A phenylalanine, flanked by an arginine-bearing loop and a small hydrophobic patch, is the landmark of this site on UPF0250 protein CMP07_13270 from Gammaproteobacteria. The binder is an antibody Fv. Every structure here is predicted, and every binding outcome is inferred from those models rather than measured.

Target: MNIKLDTEGALEFPCRYPVKAMTHARERALDQVITAIANQGADPDRASVTVRPSRNGRFQSITVEVHAQSRTQLESVYSSLRALDVVVMTL

Starting Fv: VH: QVQLVQSGAEVKKPGASVKVSCKASGYTFTDYNINWVRQATGQGLEWMGWMDPEDGNTGYAQKFQGRVTMTRNTSISTAYMELSSLRSEDTAVYYCARGQGDDFFFTDFILEVWGQGTTVTVSS VL: QSVLTQPPSVSAAPGQKVTISCSGSSSNTGGYLFYWYQQLPGTAPKLLIYSNSYRASGIPDRFSGSKSGTSATLGITGLQTGDEADYYCGTLLSVSTRTAVFGGGTKLTVL

The predicted pose of the binder on its target:
């Protein structure tokens, strides 16, 4: 599994894609993010998870690789993440 | 005691400029953006822009682009907002406000601390 | 014209519950973040709610916020005469230009 780009920029599906969510620094935030991704069938890779706290610790960014079968599935992952109360922003 | 204290009321004629000051205390001035917000009598809040005291960078609302200048003097922990070519519609209370500032940019817009406001009256 | 639409006024009796809506566009640049401010007569605004539902320090839990799609709601229960104020929602308008906007405001009258 790999991130594949044709011609320098276009995503080819299926692919592994790094999804980033900026959340409040809550104990359950990671579990909620992983669950939201899994519910869309996008197979979140728990070993790929990185969590980086903000300077004052009120927020964090969570990056996790997902296995996306299509652009539509990847879009549904982002929509599901944005619906989480703990999620502030997605990239 | 994080605090923002603004300069006193101003009365100006159309076409003049006004410069409102906002003195910060109780925190490291250069670590947090200052936003400016105005409110005409009986009207809603109107966001004008932000200024980063560390480097002096700014971002202005489109409506004020070309008429507003936001600056600072870091040695006295003071932010300034200058509005030129004043019109009667610029009559308002002008506020400075500081964001939460937790190094993700969106926290700069969570306005936790507000100055007391400065009334600017533009009349002929 | 405001990007964020609020009703001009709402009213309710002491002890009652009221909700104040804030309607935004369907577009989003990374997440739709709503903030709520209370402005008591003759005073500067005061932060109530940030990031849709999180209360600012010192705000009692009878104030609540929520988001549904591109809309946000401020809820106030156990209304007190001291809650009579103007209420503003705000949001981050553009990530790339780092700009913000307020809703038009809602006057709450406690009868």

Numbering runs sequentially along each chain, not by an antibody scheme. That phenylalanine is target Phe59. At the start, CDR-H3 covers it, the target's Ser54 to Arg58 loop, and the patch of target Met22, Val88 and Met89. CDR-L2 sits near target His24.

When VH Asp103 to Glu and VL Ser51 to Phe are applied, binding should weaken. Asp103 hydrogen-bonds to the backbone of target Arg55, while Ser51 grazes target His24, Phe59 and Val88. The mutant cannot be placed reliably, so contacts cannot say which substitution hurts.

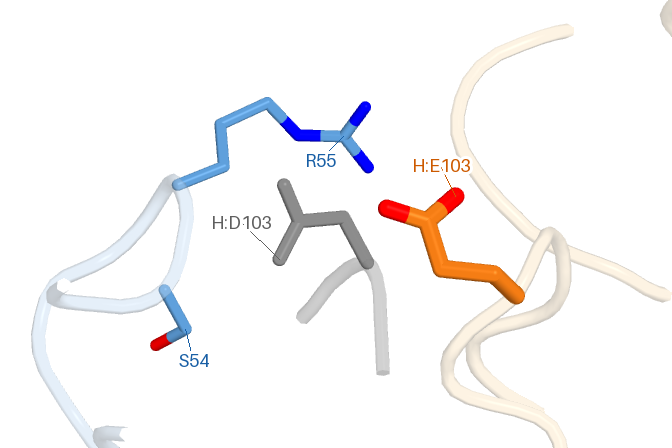
VH Asp103 to Glu, overlaid on the earlier pose by target Ser54 and Arg55, with the old side chain gray, the new orange and the target blue. Each close-up shows one of several predicted models, with close polar atoms joined by dashes; a bond that most other predictions lack is treated as absent in the text.

Next is VL Gly31 to Leu, and the predicted call is no real change. This CDR-L1 glycine has no lasting contact, whereas leucine reaches target Met89. That touch apparently adds little, and the starting design remains the current lead.

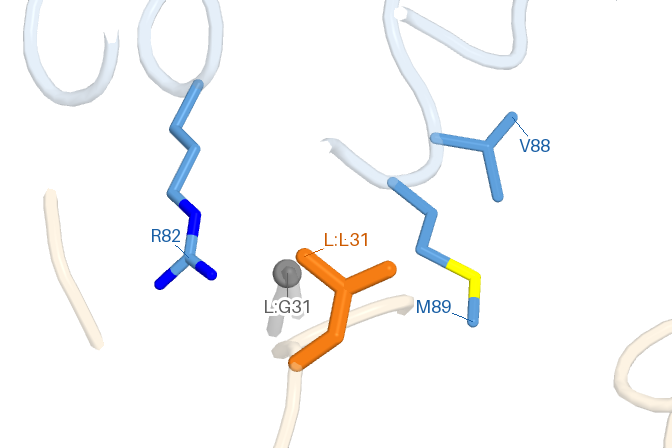
VL Gly31 to Leu, with target Arg82, Val88 and Met89.

The mutant with VH Phe104 to Leu and VL Tyr54 to Asn is a weaker predicted hit. Phe104 lies against target Ser54, Phe59 and Gln60, and Tyr54 against target His24 and Arg26. Removing both rings plausibly costs packing, but there is no trustworthy pose to check.

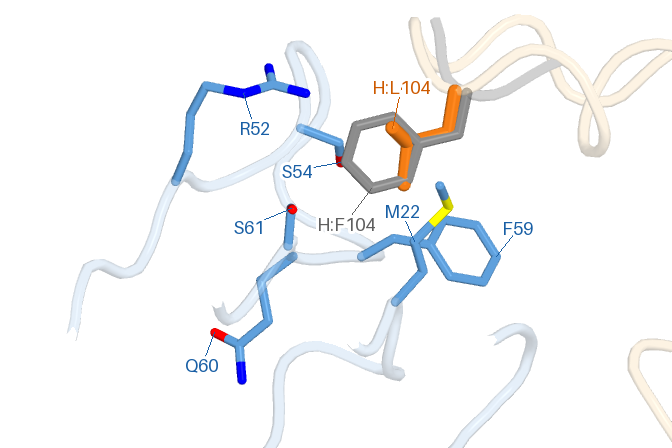
VH Phe104 to Leu, with target Ser54, Phe59 and Gln60.

Carrying VL Ser51 to Thr, the Fv is expected to bind better. Where serine only brushes the surface, threonine hydrogen-bonds to target His24 and rests against Phe59 and Val88. Its extra methyl probably fills a gap while orienting the hydroxyl. This becomes the current lead.

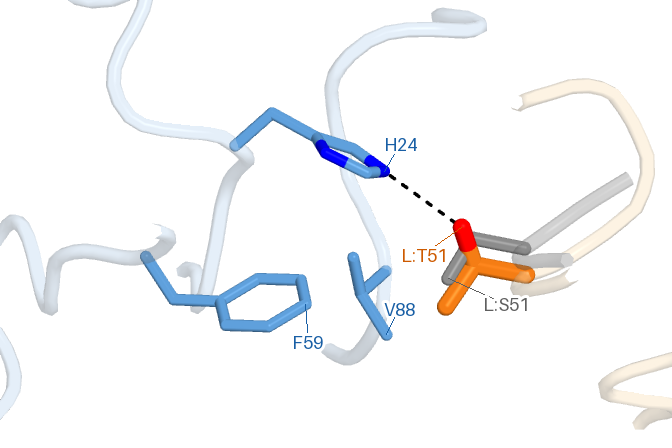
VL Ser51 to Thr, with target His24, Phe59 and Val88.

Given VH Gln100 to Met and VH Asp102 to Glu, modelled binding rises. Methionine gives up a hydrogen bond to target Arg58 but stays against it and reaches Phe59. Glutamate still grips the target loop and adds a salt bridge to Arg58. Elsewhere, VH Tyr32 gains a hydrogen bond to target Asn56, and VH Asp103 loses a salt bridge to target Arg52. Both substitutions are carried forward.

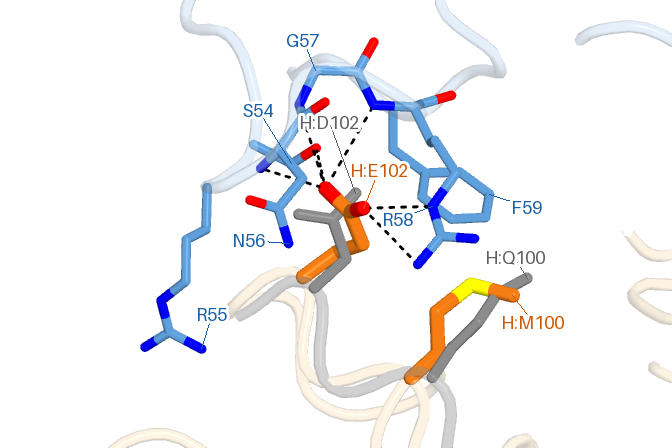
VH Gln100 to Met and Asp102 to Glu, with target Ser54 through Phe59.

With VH Phe106 to Tyr and VL Tyr54 to Asn, predicted affinity is far lower than the current lead's. Phe106 sits among target Met22, Phe59, Val88 and Met89, where a hydroxyl may be costly to bury. However, Tyr54's ring on target His24 goes too, and no dependable pose separates the effects.

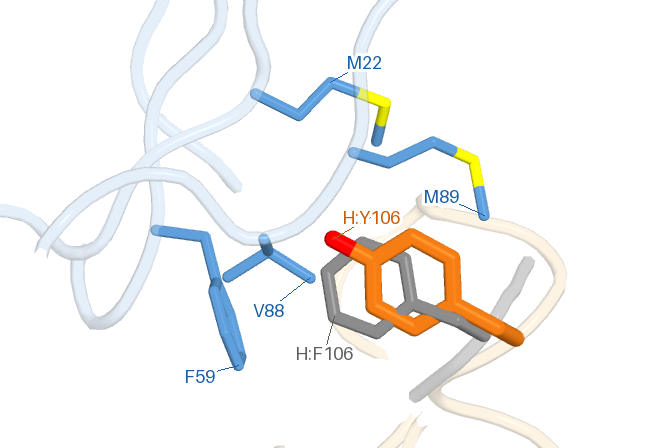
VH Phe106 to Tyr, with target Met22, Phe59, Val88 and Met89.

When VH Glu102 to Asp is applied, binding should stay about the same. The salt bridge to target Arg58 disappears, but aspartate still hydrogen-bonds to target Ser54 and the loop backbone. Either acid seems to serve, which points to VH Met100 as the source of the earlier gain. The current lead keeps Glu102.

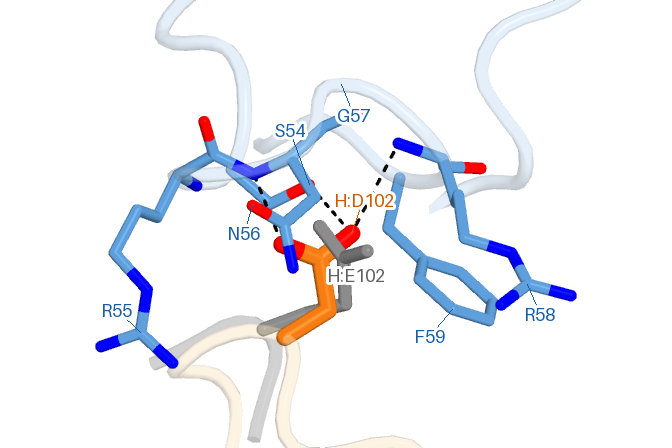
VH Glu102 to Asp, with target Ser54 through Phe59.

For VH Asp31 to Gly with VH Met100 to Gly, the predicted call is sharply reduced binding. Position 31, in CDR-H1, keeps its backbone hydrogen bond to target Arg55 but stops leaning on it. Gly100 loses target Phe59 and hardly reaches Arg58. That fits a useful role for methionine, though either substitution could contribute.

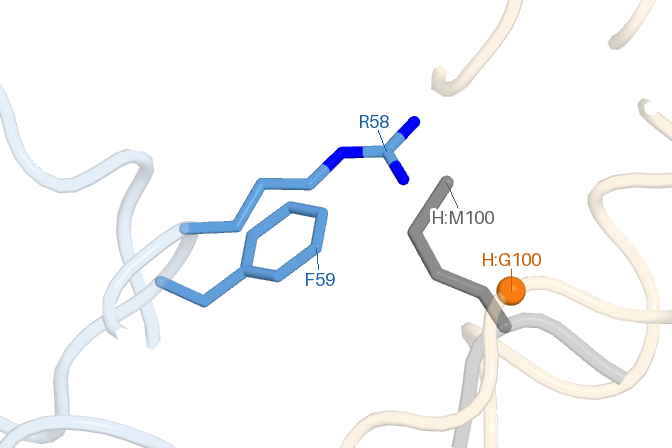
VH Met100 to Gly, with target Arg58 and Phe59.

The Fv with VH Asp103 to Glu and VH Phe106 to Met is computed to be a weaker hit. Glu103 preserves the contacts with target Arg55, while Met106 keeps target Met22 and Met89 but loses Phe59 and Val88. Thinner coverage of the hydrophobic patch is the likelier cause.

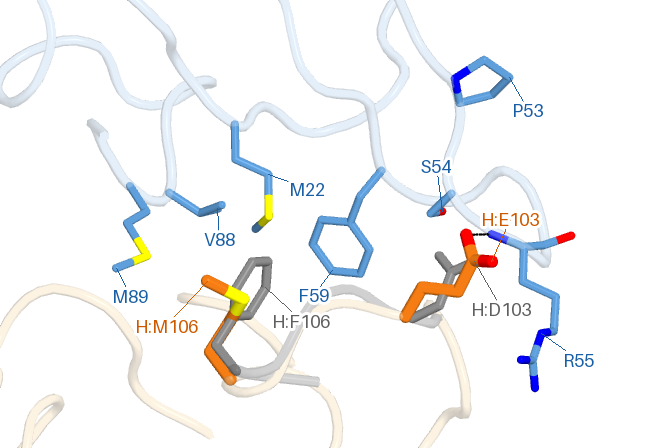
VH Asp103 to Glu and Phe106 to Met, with target Met22, Arg55, Phe59, Val88 and Met89.

Carrying VH Glu102 to Asp and VH Phe106 to Trp, the Fv is predicted to bind better. Tryptophan covers target Met22, Val88 and Met89, though it lets go of Phe59, and Asp102 again holds the loop without the salt bridge. Since Asp102 alone is about neutral, the broader ring probably supplies the gain. This is now the current lead.

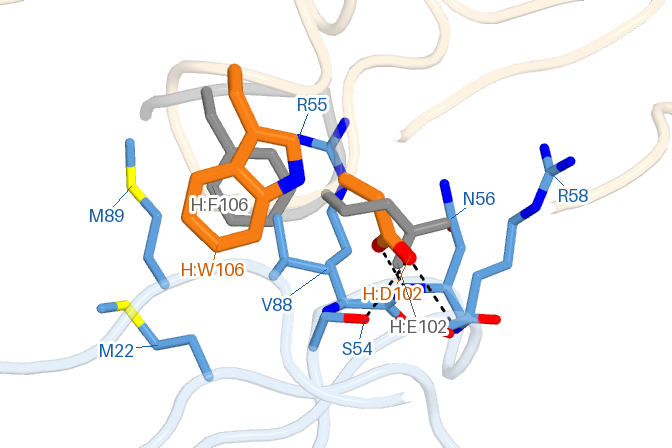
VH Glu102 to Asp and Phe106 to Trp, with target Met22, Ser54, Arg58, Val88 and Met89.

Given VH Phe104 to Val and VL Tyr54 to Trp, computed binding drops. Phe104 now spans target Met22, Ser54, Phe59, Gln60 and Ser61, whereas valine only skims Met22. Trp54 adds hydrogen bonds to target His24 and Asp85, apparently too little to compensate.

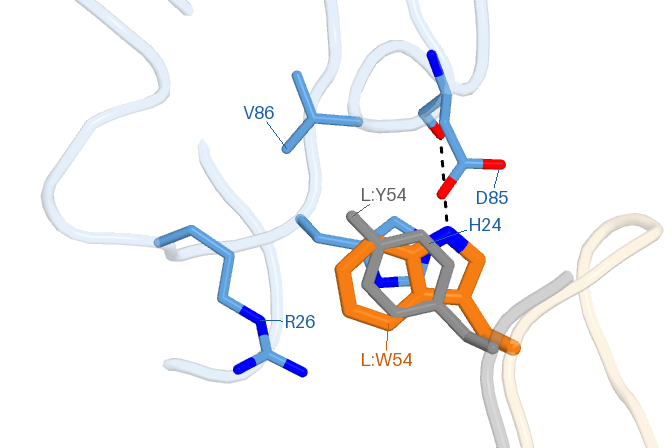
VL Tyr54 to Trp, with target His24, Arg26, Asp85 and Val86.

With VH Asp103 to Gly and VL Thr51 to Ser, affinity looks lower in the model. Glycine loses the hydrogen bond to target Arg55's backbone. Serine loses the one to target His24 and loosens against Val88, suggesting that a hydroxyl alone is not enough there.

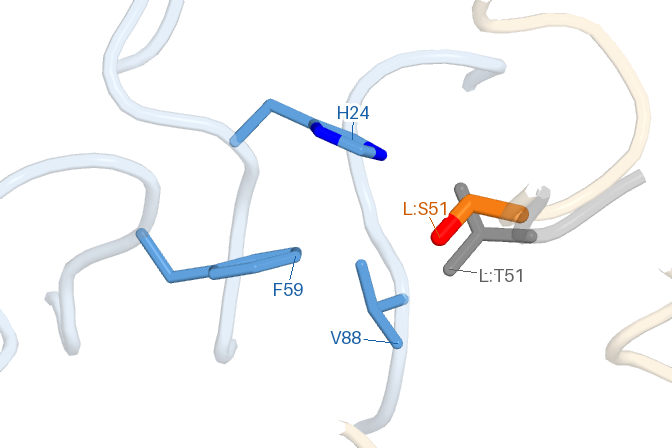
VL Thr51 to Ser, with target His24, Phe59 and Val88.

When VL Thr51 to Ala is applied, binding is expected to weaken greatly. Alanine's side chain cannot hydrogen-bond to target His24 and scarcely meets Val88. This single substitution supports the idea that threonine's hydroxyl and branched shape work together.

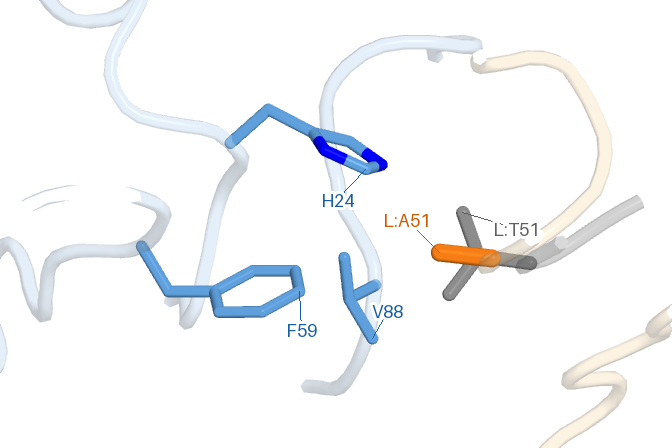
VL Thr51 to Ala, with target His24, Phe59 and Val88.

For VL Tyr50 to Thr, the predicted call is much weaker binding. This framework tyrosine lies against target His24 and Phe59, and threonine seems too short, retaining only a faint touch on His24. A new hydrogen bond from VL Lys67 to target Arg82's backbone does not make up for it.

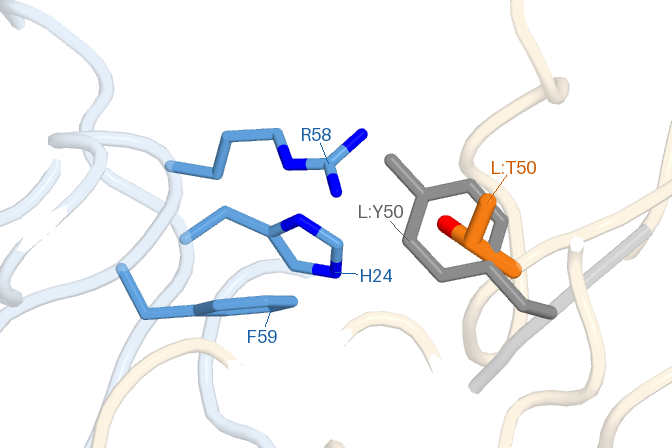
VL Tyr50 to Thr, with target His24, Arg58 and Phe59.

The mutant with VH Gly101 to Trp and VH Glu112 to Tyr is a far weaker predicted hit. Gly101's backbone hydrogen-bonds to target Arg55, and Glu112 forms a salt bridge with target Arg58. Crowding and a lost charge pair are both plausible, but the mutant's pose is too uncertain to tell.

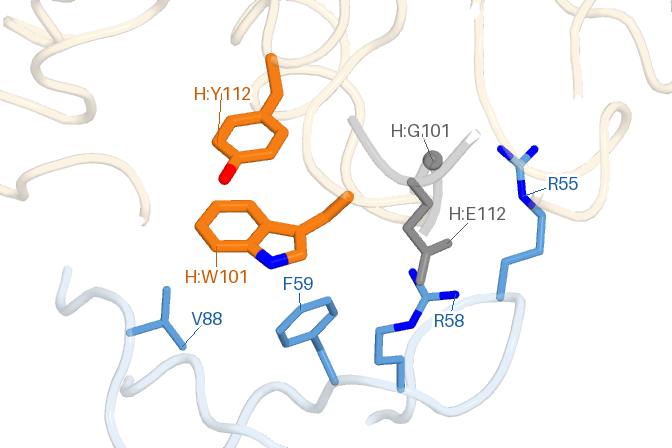
VH Gly101 to Trp and Glu112 to Tyr, with target Arg55, Arg58, Phe59 and Val88.

Carrying VH Phe105 to Leu and VL Tyr54 to Trp, the Fv is modelled to bind much like the current lead. Leucine loses target Met89, while tryptophan keeps tyrosine's neighbours and hydrogen-bonds to target His24 and the Asp85 backbone. The effects may be small or may cancel. Neither substitution is kept.

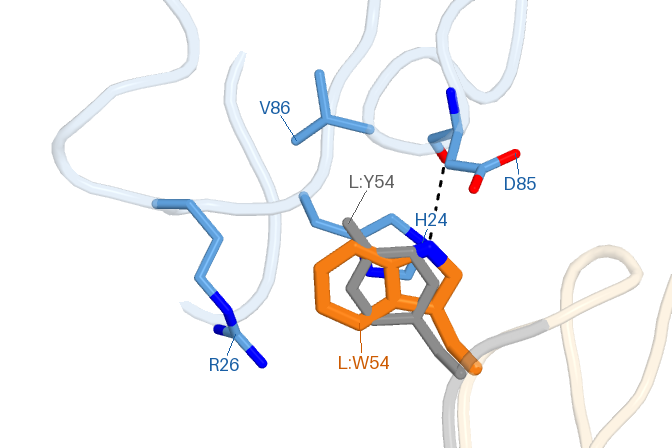
VL Tyr54 to Trp, with target His24, Arg26, Asp85 and Val86.

Given VH Asp102 to Thr and VL Tyr54 to His, predicted binding drops steeply. Threonine touches target Asn56 but makes none of aspartate's hydrogen bonds to the loop. Histidine keeps target His24 while losing Arg26 and Val86. The missing carboxylate is the likelier culprit, although it is not tested alone.

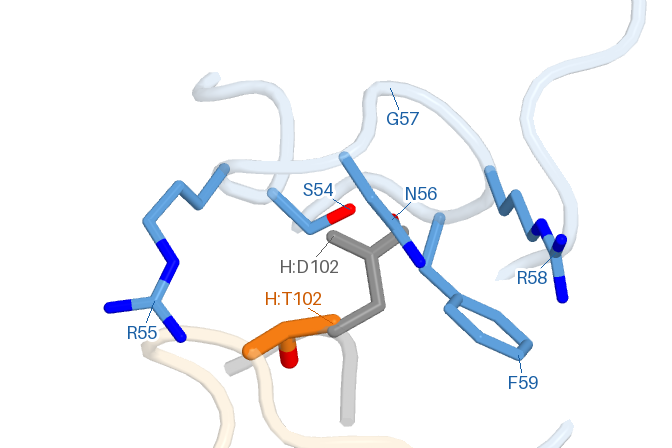
VH Asp102 to Thr, with target Ser54 through Phe59.

The best design overall carries VH Gln100 to Met, VH Phe106 to Trp and VL Ser51 to Thr, with VH position 102 back at aspartate. It is predicted to bind far better than the start, with a confidently modelled interface.

Final Fv: VH: QVQLVQSGAEVKKPGASVKVSCKASGYTFTDYNINWVRQATGQGLEWMGWMDPEDGNTGYAQKFQGRVTMTRNTSISTAYMELSSLRSEDTAVYYCARGMGDDFFWTDFILEVWGQGTTVTVSS VL: QSVLTQPPSVSAAPGQKVTISCSGSSSNTGGYLFYWYQQLPGTAPKLLIYTNSYRASGIPDRFSGSKSGTSATLGITGLQTGDEADYYCGTLLSVSTRTAVFGGGTKLTVL

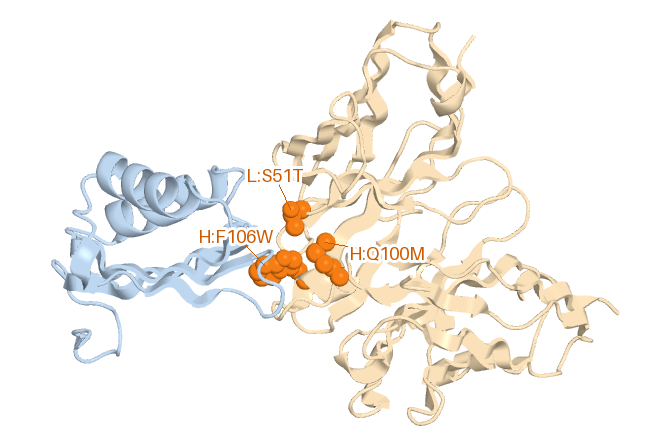
The final complex, with the target pale blue, the Fv pale orange and side chains that differ from the start as orange spheres.

For this target, the predictions favor an acid at VH 102, either Asp or Glu, to hydrogen-bond with the Ser54 to Arg58 loop, and substantial hydrophobic side chains nearby. That means Met at VH 100 against target Arg58 and Phe59, Phe at VH 104 across the strand surface, and Trp at VH 106 on target Met22, Val88 and Met89. At target His24 they favor VL Tyr50 and Thr51, the positions best supported by single substitutions.

They argue against shrinking those two VL residues and, less cleanly because the substitutions come in pairs, against smaller side chains at VH 100 or 104, Tyr or Met at VH 106, and Asn or His in place of a large aromatic at VL 54. VH Gly101, Asp103 and Glu112 are safest left alone, while reaching for target Met89 from VL 31 brings no clear predicted benefit.